# Shaping a nanobody against dihydroneopterin aldolase

The starting design is a nanobody modelled against the strands and a neighbouring helix of dihydroneopterin aldolase from unclassified Methanosarcinaceae.

Target sequence: MSPESLSDRDRALFEAGIKLGTLYHQFVGTPVNLKTAAAVETAMAQSISVQPFAESVSVHLDRDMIGNELDRTFGYTEVKGKMITAELKIRVGKCTVTAALALDGAMDYPLMKIIDISEE

Starting nanobody: QVQLQESGGGLVQAGGSLRLSCAASGSIISISKMTWYRQAPGKQREWVATMFPAGITVYASSVEGRFTLSRDNAKNTVYLQMNSLKPEDTAVYYCNLKRGGVEYWGQGTQVTVSS

This is the structural model for those sequences.
């Protein structure tokens, strides 16, 4: 099967994976504290939302983890993967894929997964 | 124009329960990030719980296991069920709706937990 014959579903799944990966790797390491967390969430969501196929992007940074990890001298920490909860809706043609990044408590791991596929 | 109206606050004894409501108009809650914050006198506003459009919920560690988010999409309303209330839960609780980088705030509802 050539790339030009990929279905809207195939393309939406690919885009969801790339955009979750981009959100994670572009923002892990970003300086953050409790005062700036909301602005960083907005920047994360908007940086992905402006890209093609992004229908909606929602981001939350765990304030408890940020607060517990603040440097005592400088009063900030860096965004870490376990702090991030994100939900993306990706639309290609009539296919919408919902994907999420969230800390999986059992695995202690920021897990990326597909949570819904809807076709019209 | 988006408007949020909180209700359900009040005075309750420690160990009691309250259910807060946040009714939205001018925007659809099922496609928005819905968040509860609280602020006690003389303290900074603190995050309590967030519901994502697809229904994922996250809670502050101080309330996890005691507070539960839910929503009624037909009424365009999000709820915060608060069980096992403690005096330290005393605060004004604010509802926040975020969509497309724009935030909207309610006026707040007072919750007072007596010992």
């Amino acid at each position: 099967m050539s790339p030009e014959s990929l279905s809207d579903r195939d393309r939406a799944l690919f885009e969801a994976g790339i955009k979750l990966g981009t959100l994670y790797h572009q923002f892990v390491g970003t300086p953050v504290n409790l005062k700036t967390a909301a602005a960083v969430e907005t920047a994360m969501a908007q940086s992905i939302s402006v890209q093609p196929f992004a229908e909606s992007v929602s981001v939350h940074l765990d304030r408890d983890m940020i607060g517990n990890e603040l440097d005592r001298t400088f009063g900030y920490t860096e965004v870490k993967g376990k702090m991030i909860t994100a939900e993306l809706k990706i639309r290609v043609g009539k296919c919408t894929v919902t994907a999420a990044l969230a800390l999986d408590g059992a695995m202690d791991y920021p897990l990326m997964k597909i949570i819904d596929i809807s076709e019209e | 124009q988006v408007q949020l109206q909180e209700s359900g606050g009040g005075l309750v004894q420690a160990g009691g329960s309250l259910r807060l409501s946040c009714a939205a108009s001018g925007s659809i809650i099922s496609i928005s990030k819905m968040t509860w914050y609280r602020q006690a006198p003389g303290k900074q506003r603190e995050w309590v719980a967030t519901m994502f459009p697809a229904g994922i919920t996250v809670y502050a560690s101080s309330v996890e296991g005691r507070f539960t988010l839910s929503r009624d999409n037909a009424k365009n309303t999000v709820y915060l069920q608060m069980n096992s209330l403690k005096p330290e839960d005393t605060a004004v609780y604010y509802c926040n709706l975020k969509r497309g980088g724009v935030e909207y705030w309610g006026q707040g509802t007072q919750v007072t937990v007596s010992s």

All structures, and all verdicts on whether binding rises, falls or holds, are computed rather than measured. Numbering runs sequentially along each chain, not by an antibody scheme.

In the binder's CDR2, Phe52 lies across target strand residues Ser58, Val59, His60, Thr85, Ala86 and Glu87. Binder Pro53 and Ala54 meet Glu87, while binder Val58 rests against His60 and Thr85. Lys33 in CDR1 forms a salt bridge with target Glu41, and Lys98 in CDR3 hydrogen-bonds to target Thr42. Framework residues Trp47 and Ser61 reach target His60 and Asp64, respectively.

Each candidate is built from the baseline, the best design so far, and compared with it.

## Candidate 1

Problem: What does Ala54→Ser + Lys98→Gln + Val102→Arg do to the starting design?

Solution: It comes out ahead in the prediction and becomes the baseline. Ser54 keeps the backbone hydrogen bond to target Glu87 and adds one from its hydroxyl, a natural partner for a carboxylate. Gln98 loses the bond to target Thr42, and CDR3 position 102 makes no lasting contact before or after. The serine is the likeliest contributor, though it is not tested alone.

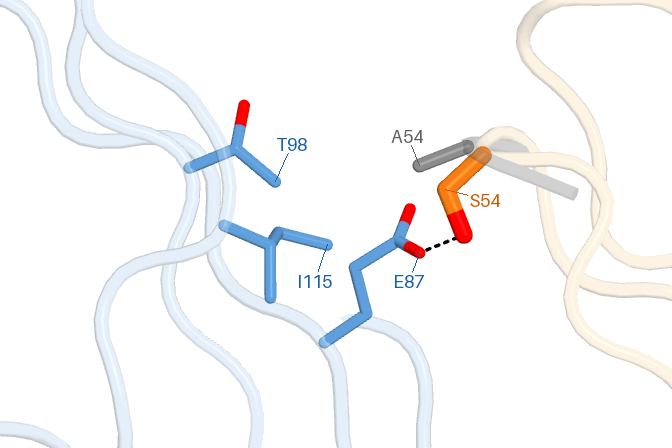
Ala54→Ser, with the old side chain gray, the new one orange, and target Glu87, Thr98 and Ile115 blue. Each close-up shows one of several predicted models, with close polar atoms joined by dashes; the description keeps to bonds found in a majority of the models.

## Candidate 2

Problem: How does Ile31→Asn + Lys33→Arg + Val58→Phe fare?

Solution: These replacements are predicted to stabilize the complex and are carried forward. Arg33 preserves lysine's salt bridge to target Glu41 and hydrogen bond to the Val59 backbone. Phe58 spans target His60 and Thr85, restoring a Thr85 contact that valine lost in candidate 1, plausibly through its longer reach. Asn31 in CDR1 only grazes the target, while Gln98 now bonds to target Thr42. Any of these may contribute.

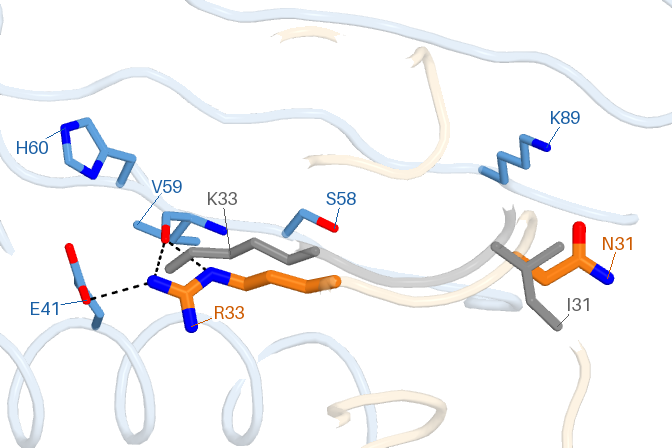
Lys33→Arg + Ile31→Asn beside target Glu41, Ser58, Val59, His60 and Lys89.

## Candidate 3

Problem: What follows from Arg33→Gly + Pro53→Asp + Phe58→Arg?

Solution: The candidate comes out far behind in the prediction. Gly33 gives up the links to target Glu41 and Val59, and Arg58 reaches target His60 but not Thr85. Asp53 gains hydrogen bonds to target Ser56 and Glu87, yet brings its negative charge close to that glutamate. Lost anchoring and repulsion probably outweigh the new bonds.

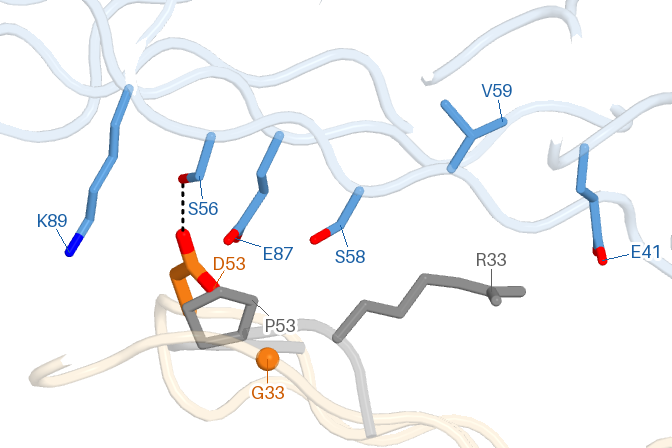
Pro53→Asp + Arg33→Gly among target residues including Glu41, Ser56, Glu87 and Lys89.

## Candidate 4

Problem: Does Asn31→Gln + Pro53→Glu + Phe58→Ala help or hurt?

Solution: It is predicted to destabilize the complex greatly. No reliable binding arrangement emerges, so explanations rest on the old contacts. Alanine is probably too short to cover target His60 and Thr85, and Glu53 could place another acid near target Glu87.

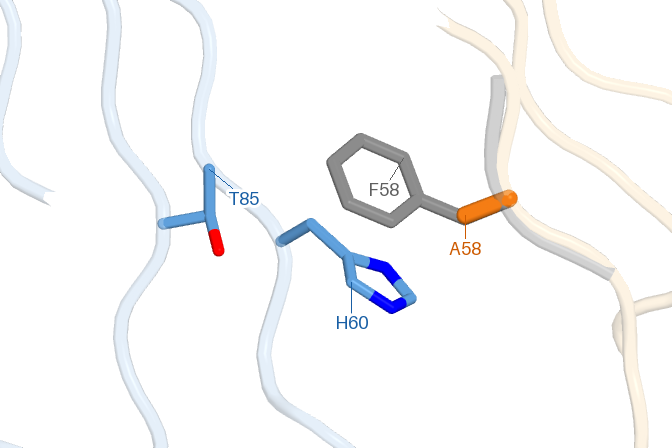
Phe58→Ala laid onto the baseline's pose, with target His60 and Thr85.

## Candidate 5

Problem: Where does Arg33→His + Phe52→Leu + Phe58→Gln stand?

Solution: It falls far behind in the prediction, and its placement is uncertain. Histidine is shorter than arginine and mostly uncharged, making it a doubtful partner for target Glu41. Both phenylalanine rings also disappear, which may leave the strands around target His60 poorly covered.

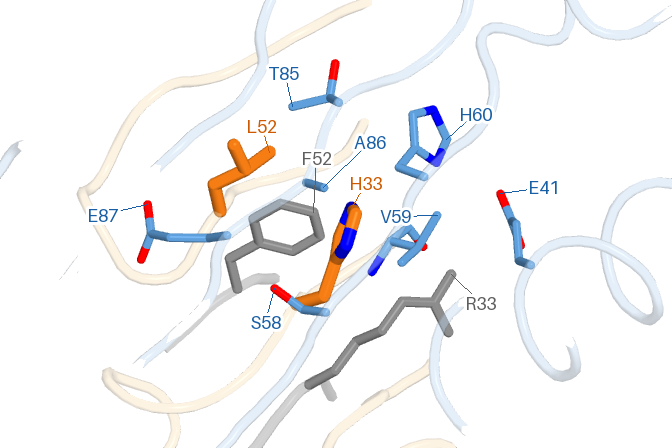
Phe52→Leu + Arg33→His with target Glu41 and the strand residues around His60 and Ala86.

## Candidate 6

Problem: What is the effect of Arg33→Lys + Phe58→Asn + Glu103→Phe?

Solution: Strong destabilization is predicted, with no dependable docking. Lysine pairs with target Glu41 in the starting design, so suspicion falls more on the other replacements. Asn58 puts a small polar group where a ring covered target His60 and Thr85, while Phe103 adds bulk at a CDR3 position that only brushed target Thr42.

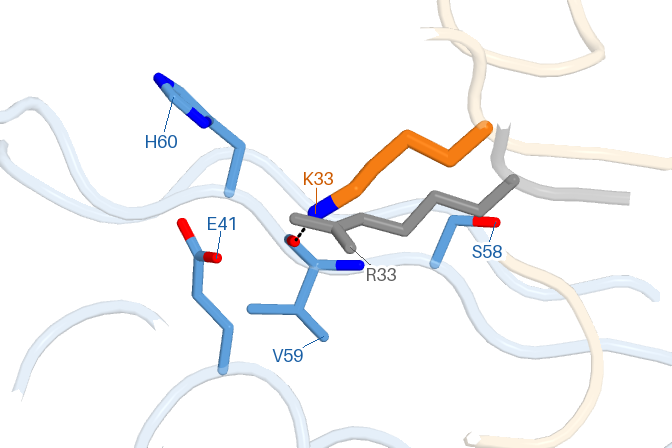
Arg33→Lys near target Glu41, Ser58, Val59 and His60.

## Candidate 7

Problem: How does Arg33→Ile + Ser54→Gly + Phe58→Ile compare with the baseline?

Solution: The prediction puts it far behind and cannot place it reliably. Ile33 has no charge for target Glu41, and Gly54 has no hydroxyl for target Glu87. Ile58 stays hydrophobic but lacks a flat face, so each replacement could carry a cost.

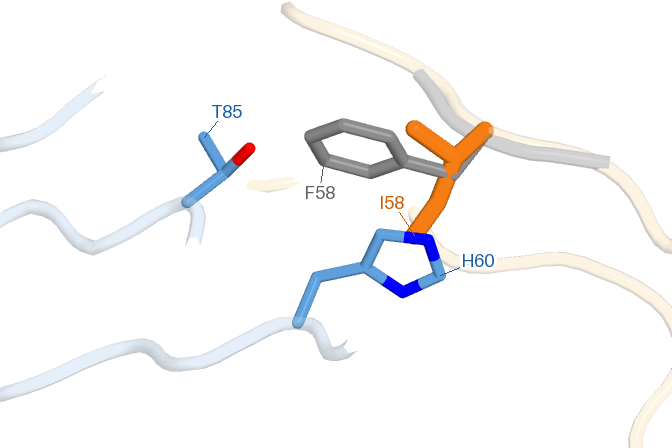
Phe58→Ile overlaid on the baseline's pose beside target His60 and Thr85.

## Candidate 8

Problem: What happens with Phe52→Tyr + Ile56→Leu + Gly101→Asp?

Solution: The set is predicted to destabilize the complex severely, leaving its geometry unresolved. Tyrosine's hydroxyl may not fit where Phe52 lies against the target strands. Asp101 adds charge where a CDR3 glycine's backbone bonded to target Gln46. Ile56 in CDR2 only skimmed target Glu87, so its contacts explain little.

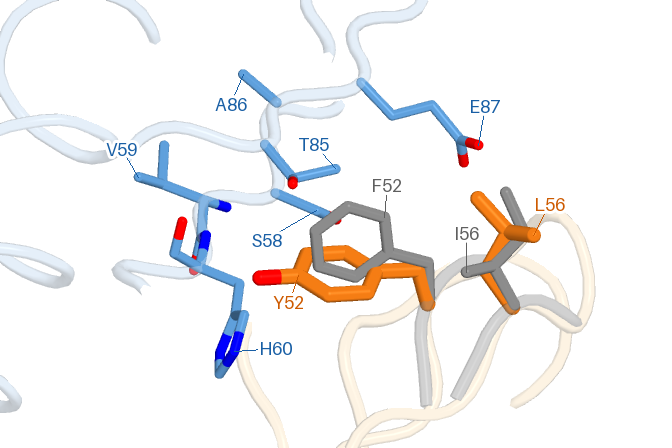
Phe52→Tyr + Ile56→Leu laid onto the baseline's pose, with target Ser58 to His60 and Thr85 to Glu87.

## Candidate 9

Problem: Which way does Ser54→Thr + Phe58→Leu + Gly101→Phe move the design?

Solution: It lands far behind in the prediction, without a trustworthy bound structure. Thr54 retains a hydroxyl, but its methyl group might crowd target Glu87. Leu58 removes the ring beside target His60, and Phe101 may be too bulky near target Gln46. These possibilities cannot be separated.

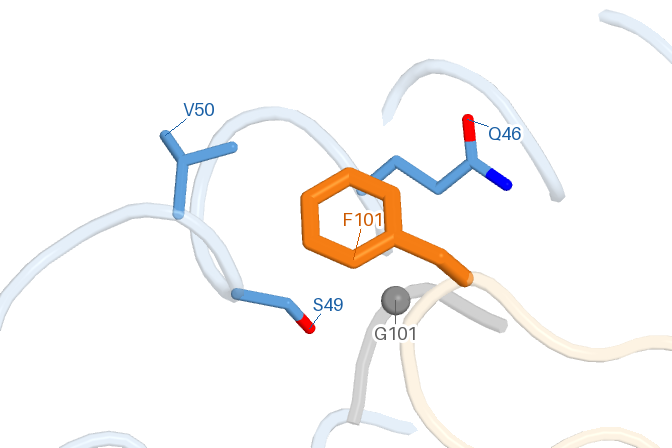
Gly101→Phe facing target Gln46, Ser49 and Val50.

## Candidate 10

Problem: What comes of Phe58→Thr + Gly101→Thr?

Solution: The pair is predicted to destabilize the complex sharply, and no clear binding mode appears. Thr58 offers much less surface to target His60 and Thr85. Threonine also branches close to the backbone, so at position 101 it may restrict the loop shape that reached target Gln46.

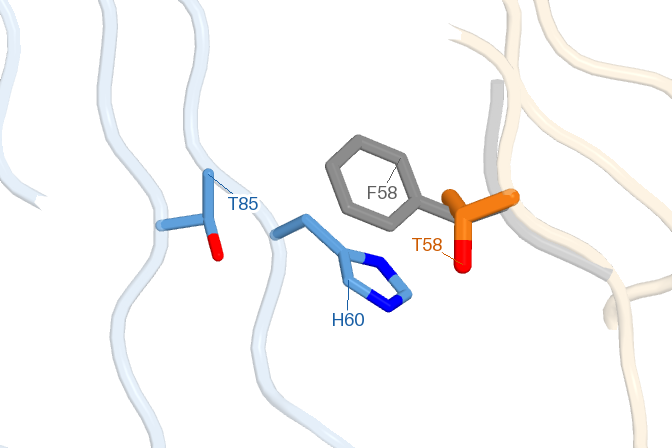
Phe58→Thr superimposed on the baseline's pose, next to target His60 and Thr85.

## Candidate 11

Problem: How does the complex respond to Ser54→Val + Phe58→Asp?

Solution: This candidate comes out far behind in the prediction, with its position on the target unsettled. Valine cannot supply serine's side-chain hydrogen bond to target Glu87. Aspartate is costly to strip of water and probably suits the site at target His60 and Thr85 less well than a ring.

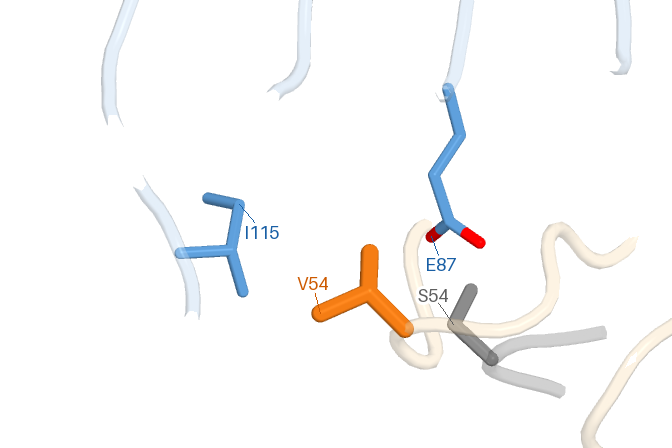
Ser54→Val with target Glu87 and Ile115.

## Candidate 12

Problem: What is the effect of Gly100→Leu + Gly101→Leu?

Solution: The pair is predicted to stabilize the complex greatly and joins the baseline. Previously, these CDR3 glycines offered only glancing contact and a backbone hydrogen bond to target Gln46. Now Leu100 nestles against target Ser49, Ala54 and Glu55, while Leu101 trades that bond for a seat on the target helix at Gln46, Ser49 and Val50. Binder Arg99 also gains a hydrogen bond to the target's Glu55 backbone. The leucines probably bury surface that glycine left open, though their individual shares are unknown.

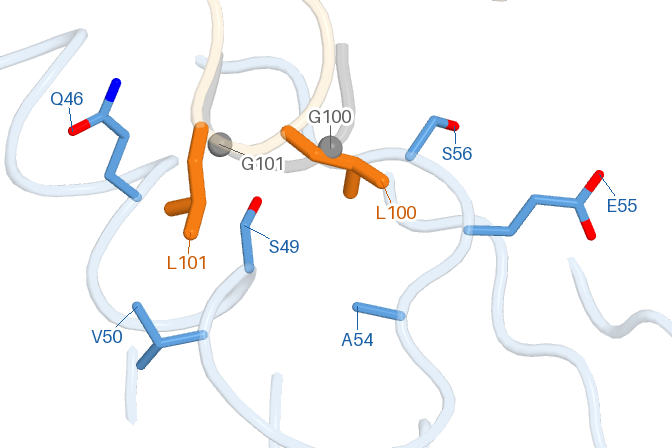
Gly100→Leu + Gly101→Leu beside target Gln46, Ser49, Val50 and Ala54 to Ser56.

## Candidate 13

Problem: Where does Phe52→Leu + Phe58→Val + Leu101→Gly leave the design?

Solution: It drops far behind in the prediction, and the binder shifts. Leu52 still meets target Thr85 to Glu87 but loses the strand from Ser58 to His60, suggesting that the ring helps span both. Val58 keeps the same partners as phenylalanine. Gly101 loses hold of the helix, and binder Arg99 no longer bonds to target Glu55.

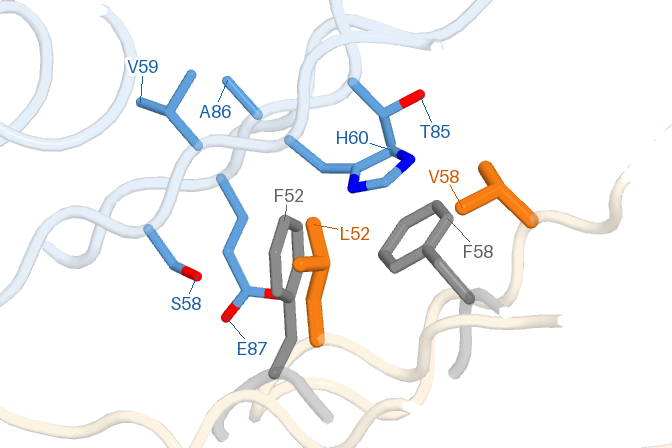
Phe52→Leu + Phe58→Val over target Ser58 to His60 and Thr85 to Glu87.

## Candidate 14

Problem: How does Arg33→Lys + Phe52→Leu + Phe58→Val fare?

Solution: A large destabilization is predicted, again with a displaced binder. Lys33 keeps the salt bridge to target Glu41 and Val58 keeps its neighbours, but Leu52 again loses target Ser58 to His60. CDR3 loses its bonds to target Thr42 and Glu55 even with both its leucines present. The resemblance to candidate 13 points toward their shared loss of the aromatic pair.

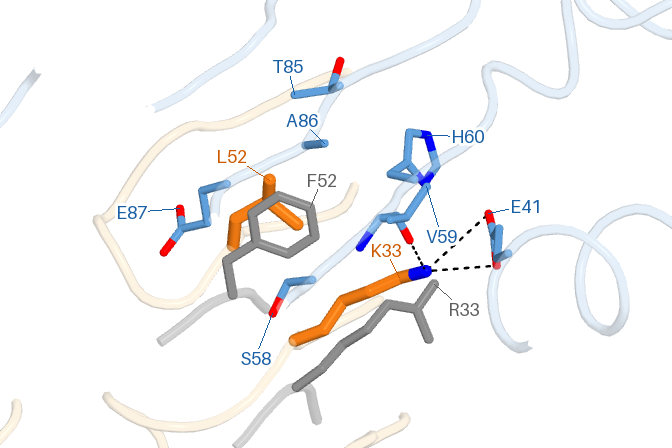
Phe52→Leu + Arg33→Lys with target Glu41, Ser58 to His60 and Thr85 to Glu87.

## Candidate 15

Problem: What results from Phe52→Thr + Ser54→Pro + Arg102→Leu?

Solution: The candidate comes out far behind in the prediction and has no convincing placement. Thr52 is probably too small to bridge the target strands. Pro54 has neither a backbone NH nor a hydroxyl to donate to target Glu87. Arg102 had only slight contact with target Gln46, making its replacement a less obvious cause.

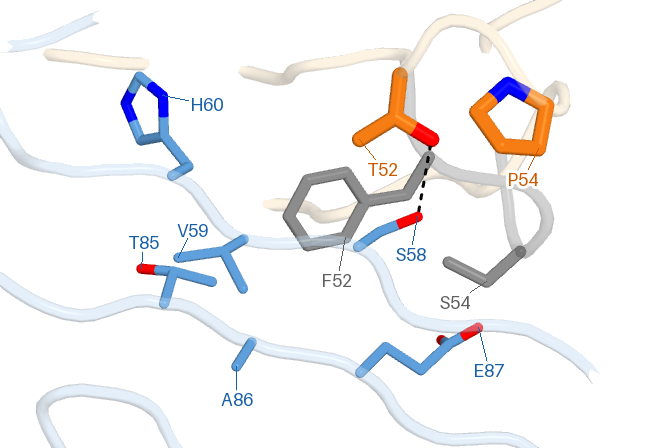
Phe52→Thr + Ser54→Pro near target strand residues including His60, Thr85 and Glu87.

## Candidate 16

Problem: Does Pro53→Thr + Arg99→Ala + Leu101→Asn help or hurt?

Solution: It comes out behind in the prediction, though less severely than the other setbacks, and the baseline stands. Ala99 loses the bond to the target's Glu55 backbone. Polar Asn101 retains target Val50 but lets go of Gln46 and Ser49. Position 53 stays marginal, so the CDR3 losses seem the likelier explanation.

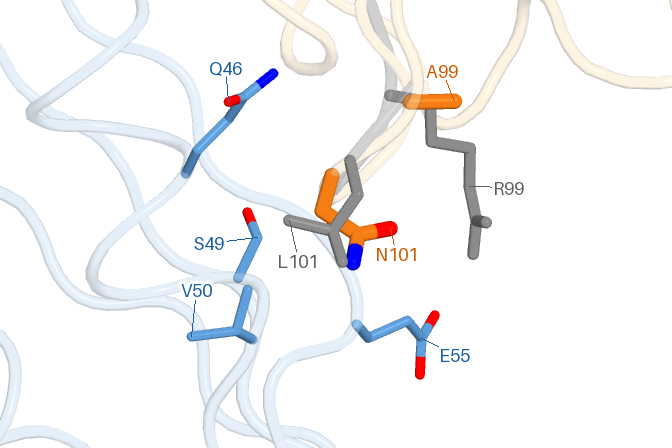
Leu101→Asn + Arg99→Ala beside target Gln46, Ser49, Val50 and Glu55.

## The resulting design

Candidate 12 is the best overall, far ahead of the start in the prediction and with a confidently modelled interface. It carries Ile31→Asn + Lys33→Arg + Ala54→Ser + Val58→Phe + Lys98→Gln + Gly100→Leu + Gly101→Leu + Val102→Arg.

Final nanobody: QVQLQESGGGLVQAGGSLRLSCAASGSIISNSRMTWYRQAPGKQREWVATMFPSGITFYASSVEGRFTLSRDNAKNTVYLQMNSLKPEDTAVYYCNLQRLLREYWGQGTQVTVSS

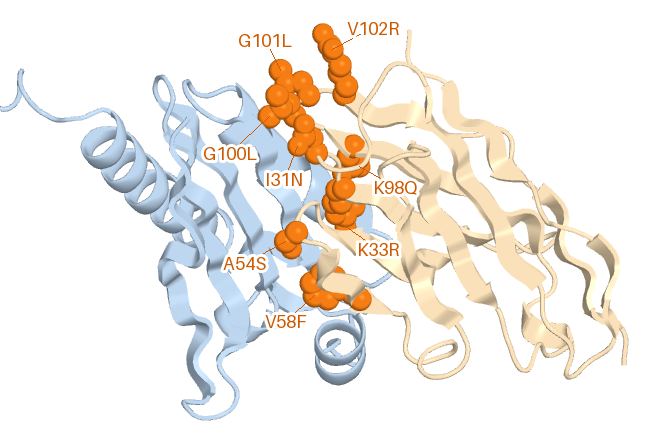
The whole final complex, with the target pale blue, the binder pale orange, and side chains that differ from the start as orange spheres.

## What this target wants

Because replacements always come in groups, preferences at single positions are inferences. On the target strands, the predictions favor phenylalanine at binder positions 52 and 58, and a small hydrogen-bond donor, Ser54, facing target Glu87. At binder position 33 they favor a long, positive side chain that reaches target Glu41 and the Val59 backbone.

In CDR3, they favor leucines at 100 and 101 to cover the patch around target Ser49, Val50 and Ala54. Alongside them, binder Gln98 bonds to target Thr42, and binder Arg99 to the target's Glu55 backbone.

The predictions disfavor combinations that remove either phenylalanine, neutralize position 33, strip the hydroxyl from position 54 or put an acid at position 53 near target Glu87. Size alone is no guide at position 101, where aspartate, threonine, phenylalanine and asparagine all appear in candidates that fall behind. The favored design keeps its aromatic and charged anchors while adding well-fitted aliphatic contact through CDR3.